# Mutating a minibinder against a Trichococcus RNase H domain protein

Our target is an RNase H type-1 domain-containing protein from Trichococcus.

Target sequence: MIKLFVDGAATGKEGYAAIGVLIVEDGVQEQLGLPLEARMDNHQAEFEALLYGLRHLKKQNKQNQLVFCYTDSKLVAESIRKKYTKKAGHKLYLEETLQELAAFTNFYLEWIPEKENKGADNLAKKALYQLTKKKK

Starting minibinder: QSFYVLAKDPAFRRVRRKIVDILERRGGRLTDEELERILREAREEYRRAKEEQGEVSSASFRAGEAALKRFFDAVREEVRRLRSQ

Modelled complex:
């Protein structure tokens, strides 16, 4: 059984961005905090965090395991549930995410409050801070 | 569908979180009898919670029951996997 926590952070509507991905399996934690190279908004960064988590698990051949994924992005969770977004800037991210999700057999996505996602949030914010510090 | 999003069903979320906690504590140490008792009790909790919500169409209720059955099959598979570790 895998718990996958994802969070994205950005400095503005077309800002520096970073992601946090926390994976818990059998009492073992994998913590990933990564800067992103592209400029984006906060919602796009949230999609990137989920995409990274999905691709990471697929590389490990874990797409057929029981996965519980948690996001604090209502927009990401609702877009995936509906398989639709009205925002042009999110359509390609949603489409790519749905393509990656097609490989997973027992995947459950849940929205959680930010206070319940502190592990992934801290990873994303730390990576974003290091990225922006270097640009000074 | 190969994935499932449960963001708007509080009854299923409650049951799922309970089952996840049990899997983390006990995992492969669950006997089949214990597991089936836990899943049966969880189904009753789900049904009770749905009744308390009210205004549930026949189609919505059947979709929730189907989702719960699929989830329970995934839990059974996970317990078997953990036993083989």
């Amino acid at each position: 059984m895998i718990k996958l926590f994802v969070d994205g952070a950005a400095t503005g509507k077309e800002g520096y961005a970073a992601i946090g991905v926390l994976i818990v399996e059998d009492g073992v934690q994998e913590q990933l905090g990564l800067p992103l190279e592209a400029r984006m908004d906060n919602h796009q960064a949230e999609f990137e965090a989920l995409l990274y988590g999905l691709r990471h698990l697929k590389k490990q051949n874990k797409q057929n395991q029981l996965v519980f994924c948690y996001t604090d992005s209502k927009l990401v969770a609702e877009s995936i549930r509906k398989k639709y977004t009205k925002k042009a800037g999110h359509k390609l991210y949603l489409e790519e995410t749905l393509q990656e999700l097609a490989a997973f057999t027992n995947f459950y996505l849940e929205w959680i409050p930010e206070k319940e996602n502190k592990g992934a949030d801290n990873l994303a914010k730390k990576a974003l801070y290091q990225l922006t510090k270097k640009k000074k | 569908q190969s994935f499932y999003v449960l963001a708007k069903d509080p009854a299923f979320r409650r049951v799922r979180r309970k089952i996840v906690d049990i899997l983390e504590r006990r995992g492969g140490r669950l006997t089949d009898e214990e597991l089936e008792r836990i899943l049966r009790e969880a189904r009753e909790e789900y049904r009770r919670a749905k009744e308390e919500q009210g205004e549930v169409s026949s189609a919505s209720f059947r979709a929730g029951e189907a989702a719960l059955k699929r989830f329970f099959d995934a839990v059974r598979e996970e317990v078997r996997r953990l036993r083989s570790q």

Every structure and binding effect here is computed rather than measured.

## p.Val5Thr/p.Arg13Gln

We begin with p.Val5Thr/p.Arg13Gln in the binder, and predicted binding is about the same. On the binder's strand, threonine keeps Val5's contact with target Arg81 but loses Leu109. In its first helix, glutamine still rests against target Glu110, without Arg13's salt bridge. Neither lost interaction seems essential, and the starting design remains the current lead.

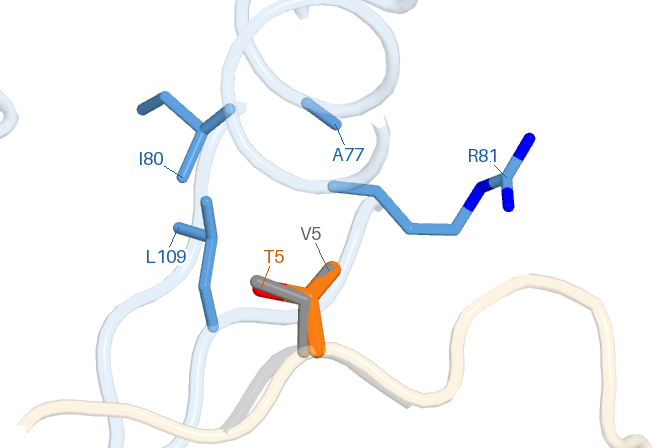
Binder p.Val5Thr, old side chain gray and new orange, with target Ala77, Ile80, Arg81 and Leu109 in blue. Here and below, any dashes link polar atoms that lie close in one sampled model; some don't hold up in repeat predictions, and the text doesn't count them.

## p.Phe71Tyr

With p.Phe71Tyr, predicted binding is weaker. Phe71, in the binder's third helix, lies against target Phe68 and Tyr108, whereas tyrosine keeps only Phe68. Other contacts shift too, and binder Arg17 loses its salt bridge to target Glu110. The added hydroxyl may be hard to accommodate on this aromatic patch.

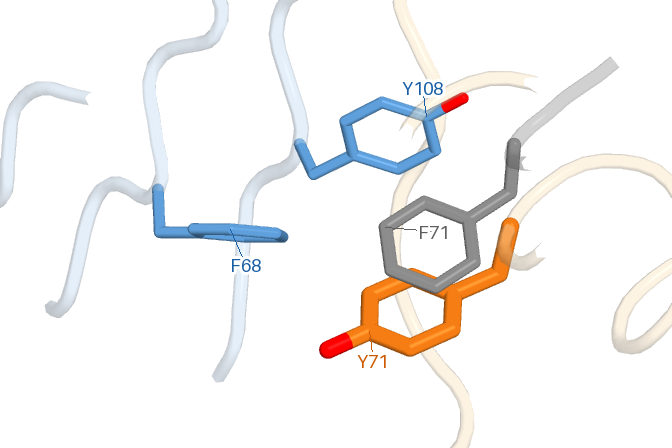
Binder p.Phe71Tyr with target Phe68 and Tyr108.

## p.Val5His/p.Phe71Leu

The pair p.Val5His/p.Phe71Leu is computed to be favorable. Histidine gives up valine's contacts with target Arg81 and Leu109 and finds no stable partner, while leucine keeps both Phe68 and Tyr108.

The strand also rearranges: binder Phe3 trades target Leu98 and Leu101 for Tyr108, and binder Tyr4 gains target Ile80 and Leu101 while losing a backbone hydrogen bond to Phe107. That may be a better fit, but we cannot credit either mutation alone. We carry both forward in the current lead.

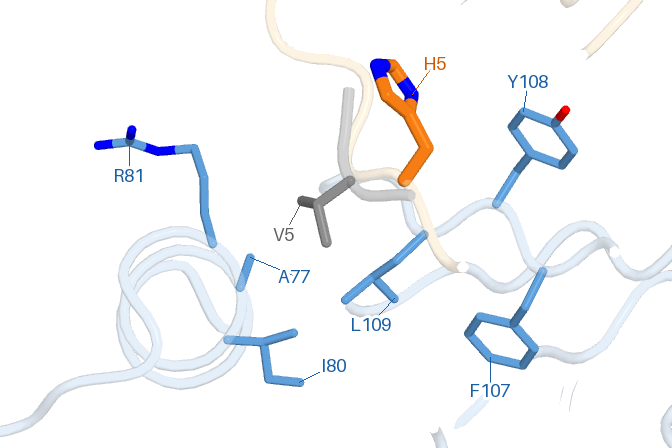
Binder p.Val5His with target Arg81, Phe107, Tyr108 and Leu109.

## p.Arg16Trp

Now take p.Arg16Trp, where predicted binding is much weaker. Arg16, in the binder's first helix, touches target Phe68 and forms a salt bridge with Glu110. Tryptophan loses the charge pairing and adds contacts with target Tyr108 and Leu109. Touching more residues need not mean fitting better, and the rigid indole may be too bulky here.

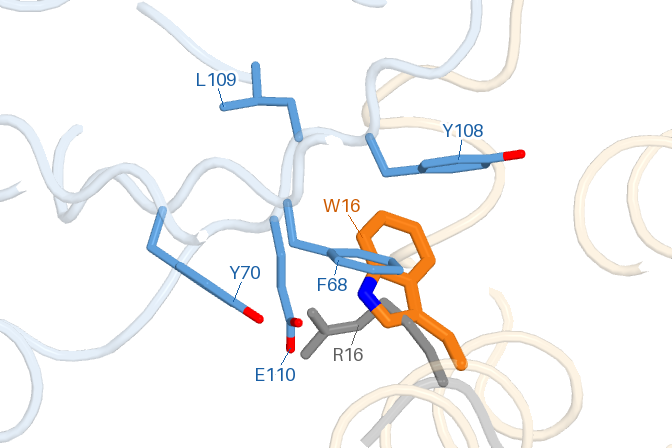
Binder p.Arg16Trp with target Phe68, Tyr108, Leu109 and Glu110.

## p.His5Phe/p.Leu71Gly

The variant p.His5Phe/p.Leu71Gly is computed to be strongly unfavorable. Binder Phe5 reaches target Tyr108, but Gly71 hardly meets that ring and loses target Phe68. Binder Tyr4 and Ala74 lose packing as well. Glycine probably leaves a hydrophobic gap and may loosen the helix, although this pair cannot separate the two effects.

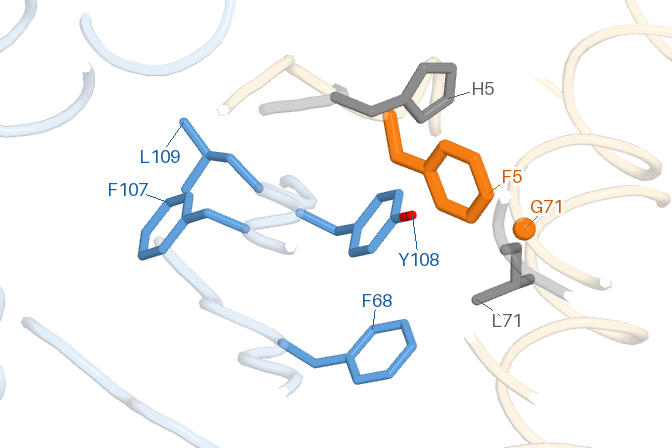
Binder p.His5Phe/p.Leu71Gly with target Phe68, Phe107, Tyr108 and Leu109.

## p.Arg16Met/p.Leu71Phe

Combining p.Arg16Met/p.Leu71Phe leaves predicted binding essentially unchanged, so the current lead stays. Methionine lies against target Phe68, Tyr108 and Glu110 without a salt bridge, and phenylalanine contacts the same rings as leucine. Unless opposing effects cancel, binder position 16 can do without its charge, and position 71 accepts either hydrophobic side chain.

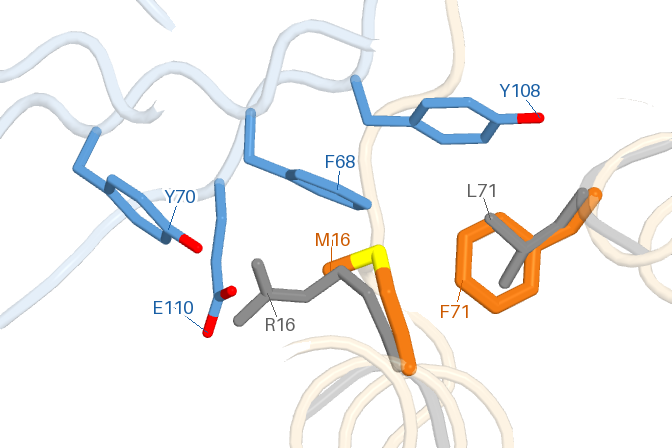
Binder p.Arg16Met/p.Leu71Phe with target Phe68, Tyr70, Tyr108 and Glu110.

## p.Glu78Ala

Predicted binding is weaker with p.Glu78Ala, in the binder's third helix. The glutamate hydrogen-bonds to the backbone of target Met1 and nestles against Met1 and Leu66. Alanine retains only Leu66. Short and nonpolar, it cannot hold the target's amino terminus in the same way, which likely explains the cost.

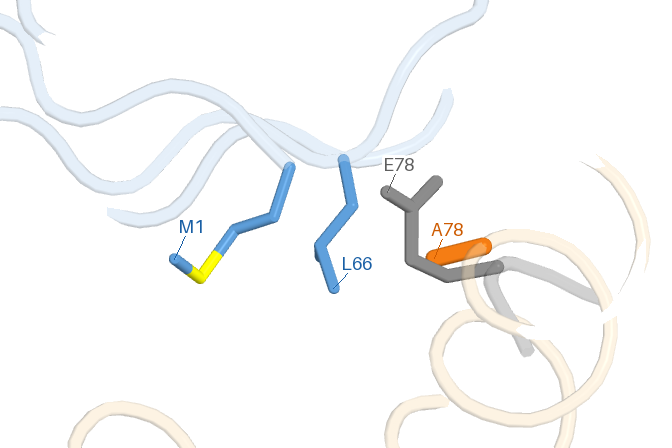
Binder p.Glu78Ala with target Met1 and Leu66.

## p.Ala74Leu

One helical turn away, p.Ala74Leu is computed to be highly unfavorable. Binder Ala74 touches target Asn106, and leucine extends to Leu66 and Tyr108 as well. Meanwhile, binder Tyr4 loses target Leu101. The helix may sit too close to the target to take a larger side chain without strain.

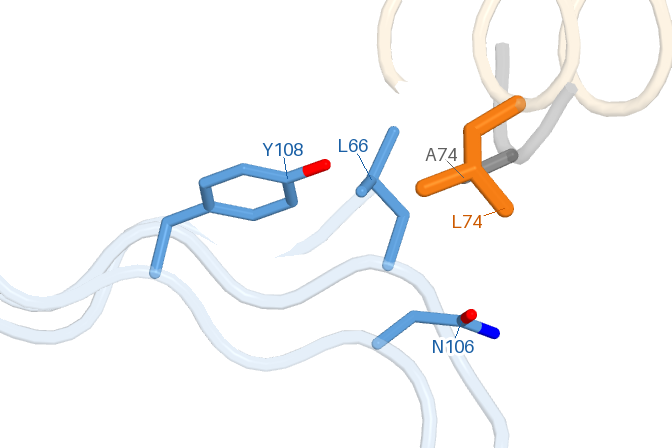
Binder p.Ala74Leu with target Leu66, Asn106 and Tyr108.

## p.Leu6Tyr

Back on the binder's strand, p.Leu6Tyr is computed to be neutral. In the current lead, Leu6 has no consistent target contact. Tyrosine reaches target Ala77 and Arg81, but binder Tyr4 loses target Leu101. Gain and loss may offset each other, and the mutation is not kept.

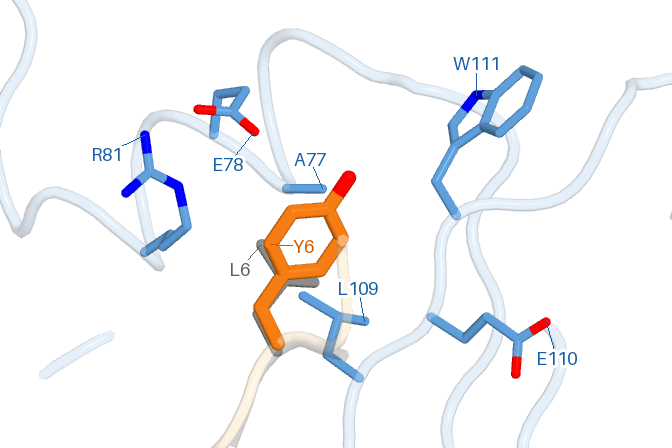
Binder p.Leu6Tyr with target Ala77, Arg81 and Leu109.

## p.Leu71Ala

For p.Leu71Ala, predicted binding is far weaker. Binder Leu71 spans target Phe68 and Tyr108, but the alanine variant cannot be placed reliably on the target, so we have no new contacts to interpret. Together with the glycine variant, this suggests that the position needs substantial hydrophobic volume.

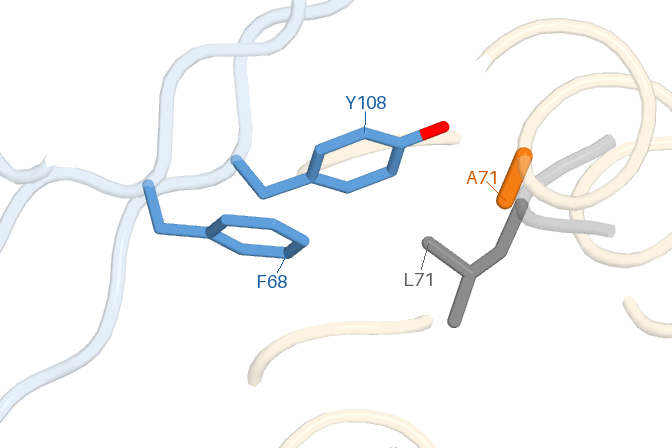
Binder p.Leu71Ala with target Phe68 and Tyr108.

## p.Leu6Val

With p.Leu6Val, predicted binding is stronger. Where leucine has no lasting contact, valine settles among target Ala77, Ile80, Arg81 and Leu109. Binder Arg13 and Arg70 also gain hydrogen bonds to the backbones of target Trp111 and Thr105, respectively. Compact, beta-branched valine suits a strand and plausibly fits here better than leucine or tyrosine. This variant becomes the current lead.

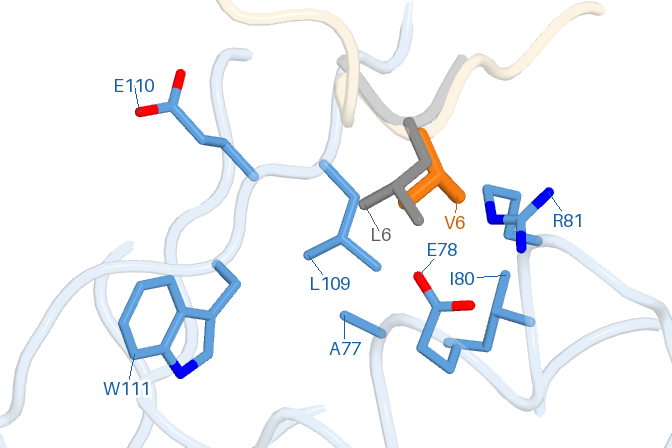
Binder p.Leu6Val with target Ala77, Ile80, Arg81 and Leu109.

## p.Phe3Asp/p.Tyr4Arg

Next, p.Phe3Asp/p.Tyr4Arg is computed to be very unfavorable. Binder Phe3 makes backbone hydrogen bonds with target Phe104 and Phe107 and leans on Tyr108, while aspartate touches only Leu101. Binder Tyr4 covers target Ile80, Leu101 and Phe107, while arginine finds no steady hold. Binder His5 also loses a backbone bond to target Phe107. Charges probably suit this hydrophobic surface poorly and disrupt strand pairing, though we cannot apportion the blame.

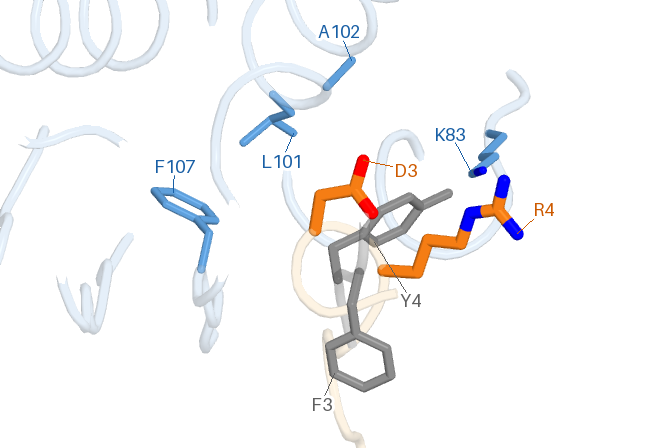
Binder p.Phe3Asp/p.Tyr4Arg, the old binder overlaid on the new pose, with target Lys83, Leu101, Ala102 and Phe107.

## p.Ser2Pro

Predicted binding hardly moves with p.Ser2Pro. Either residue in this binder loop touches target Ala102, so the serine hydroxyl appears dispensable. Binder Arg70 loses its hydrogen bond to target Thr105 at no evident cost. The current lead keeps serine.

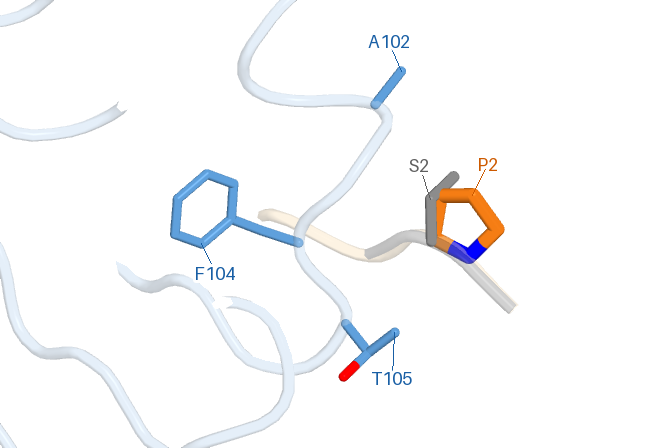
Binder p.Ser2Pro with target Ala102, Phe104 and Thr105.

## p.Leu82Tyr

Near the end of the binder's third helix, p.Leu82Tyr makes little difference to predicted binding. Leucine only grazes target Asp26, whereas tyrosine hydrogen-bonds to the backbone of target Met1. The bond from binder Arg70 to target Thr105 disappears. A peripheral hydrogen bond may gain little when it competes with water, and leucine stays.

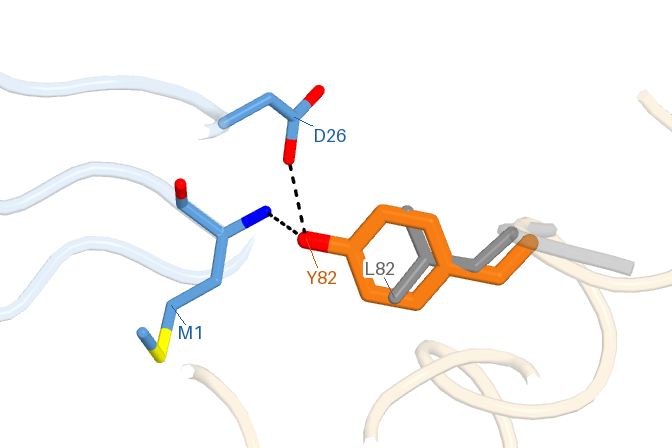
Binder p.Leu82Tyr with target Met1 and Asp26.

## p.Arg16Gln

The mutation p.Arg16Gln is computed to be favorable. Glutamine keeps arginine's contact with target Phe68, drops Tyr108, and replaces the Glu110 salt bridge with a hydrogen bond. Binder Arg13 and Arg17 also pair with that glutamate, so a smaller, neutral partner may ease crowding and charge repulsion. That reading fits the apparent tolerance of methionine and the cost of tryptophan. Gln16 joins the current lead.

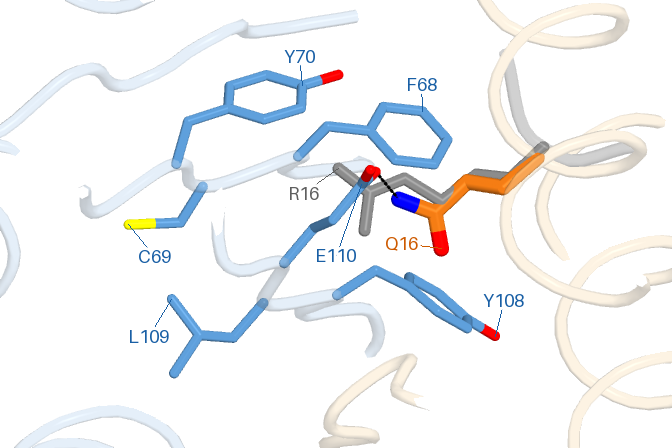
Binder p.Arg16Gln with target Phe68, Tyr108 and Glu110.

## p.Ser2Pro/p.Tyr4Phe

Together, p.Ser2Pro/p.Tyr4Phe are computed to be neutral. Proline preserves the contact with target Ala102. Phenylalanine keeps tyrosine's contacts with target Ile80, Lys83, Leu101 and Phe107, and adds Leu98. The extra contact brings no clear benefit in this pair, and neither mutation is retained.

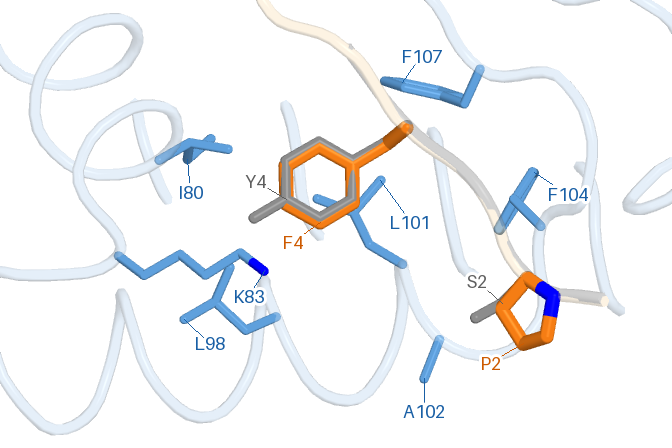
Binder p.Ser2Pro/p.Tyr4Phe with target Ile80, Leu98, Leu101, Ala102 and Phe107.

## p.Tyr4Phe

On its own, p.Tyr4Phe leaves predicted binding about level with the current lead. The ring again keeps its partners and adds target Leu98. We can infer that aromatic packing matters more here than the hydroxyl. Tyrosine stays.

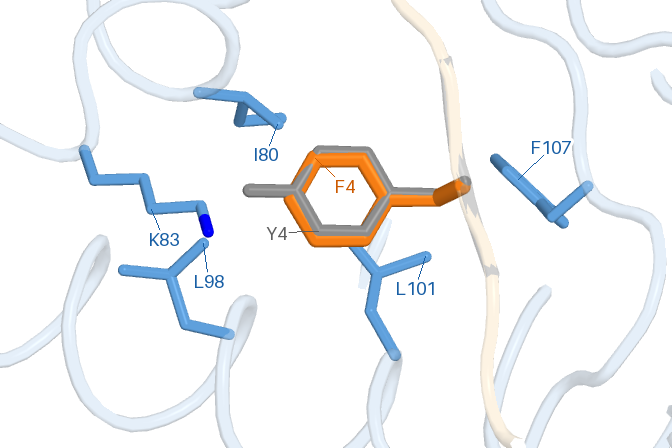
Binder p.Tyr4Phe with target Ile80, Lys83, Leu98, Leu101 and Phe107.

## p.Val5His/p.Leu6Val/p.Arg16Gln/p.Phe71Leu

Our best design overall carries these four mutations, and its predicted binding is much stronger than the starting design's, with a confidently modelled interface.

Final sequence: QSFYHVAKDPAFRRVQRKIVDILERRGGRLTDEELERILREAREEYRRAKEEQGEVSSASFRAGEAALKRLFDAVREEVRRLRSQ

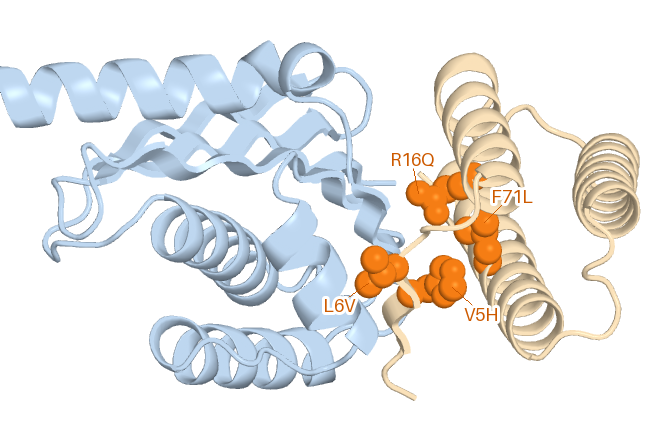
The final complex, target pale blue and binder pale orange, with side chains that differ from the start as orange spheres.

So what does this target want? The predictions favor a binder strand whose backbone pairs with target Phe104, Phe107 and Leu109. They favor aromatic residues at binder positions 3 and 4 over the charged pair tried there, and a compact valine at 6.

In the binder's third helix, they favor leucine or phenylalanine at 71 to cover target Phe68 and Tyr108, a small alanine at 74, and glutamate at 78 to hold target Met1. In its first helix, they favor neutral, hydrogen-bonding glutamine at 16 facing target Glu110, while binder Arg13, Arg17 and Glu24 supply salt bridges.

They argue against bulky tryptophan at binder position 16 or leucine at 74, and against a tiny side chain or tyrosine at 71. On this modelled surface, how well a side chain fits appears to matter more than how many neighbors it touches.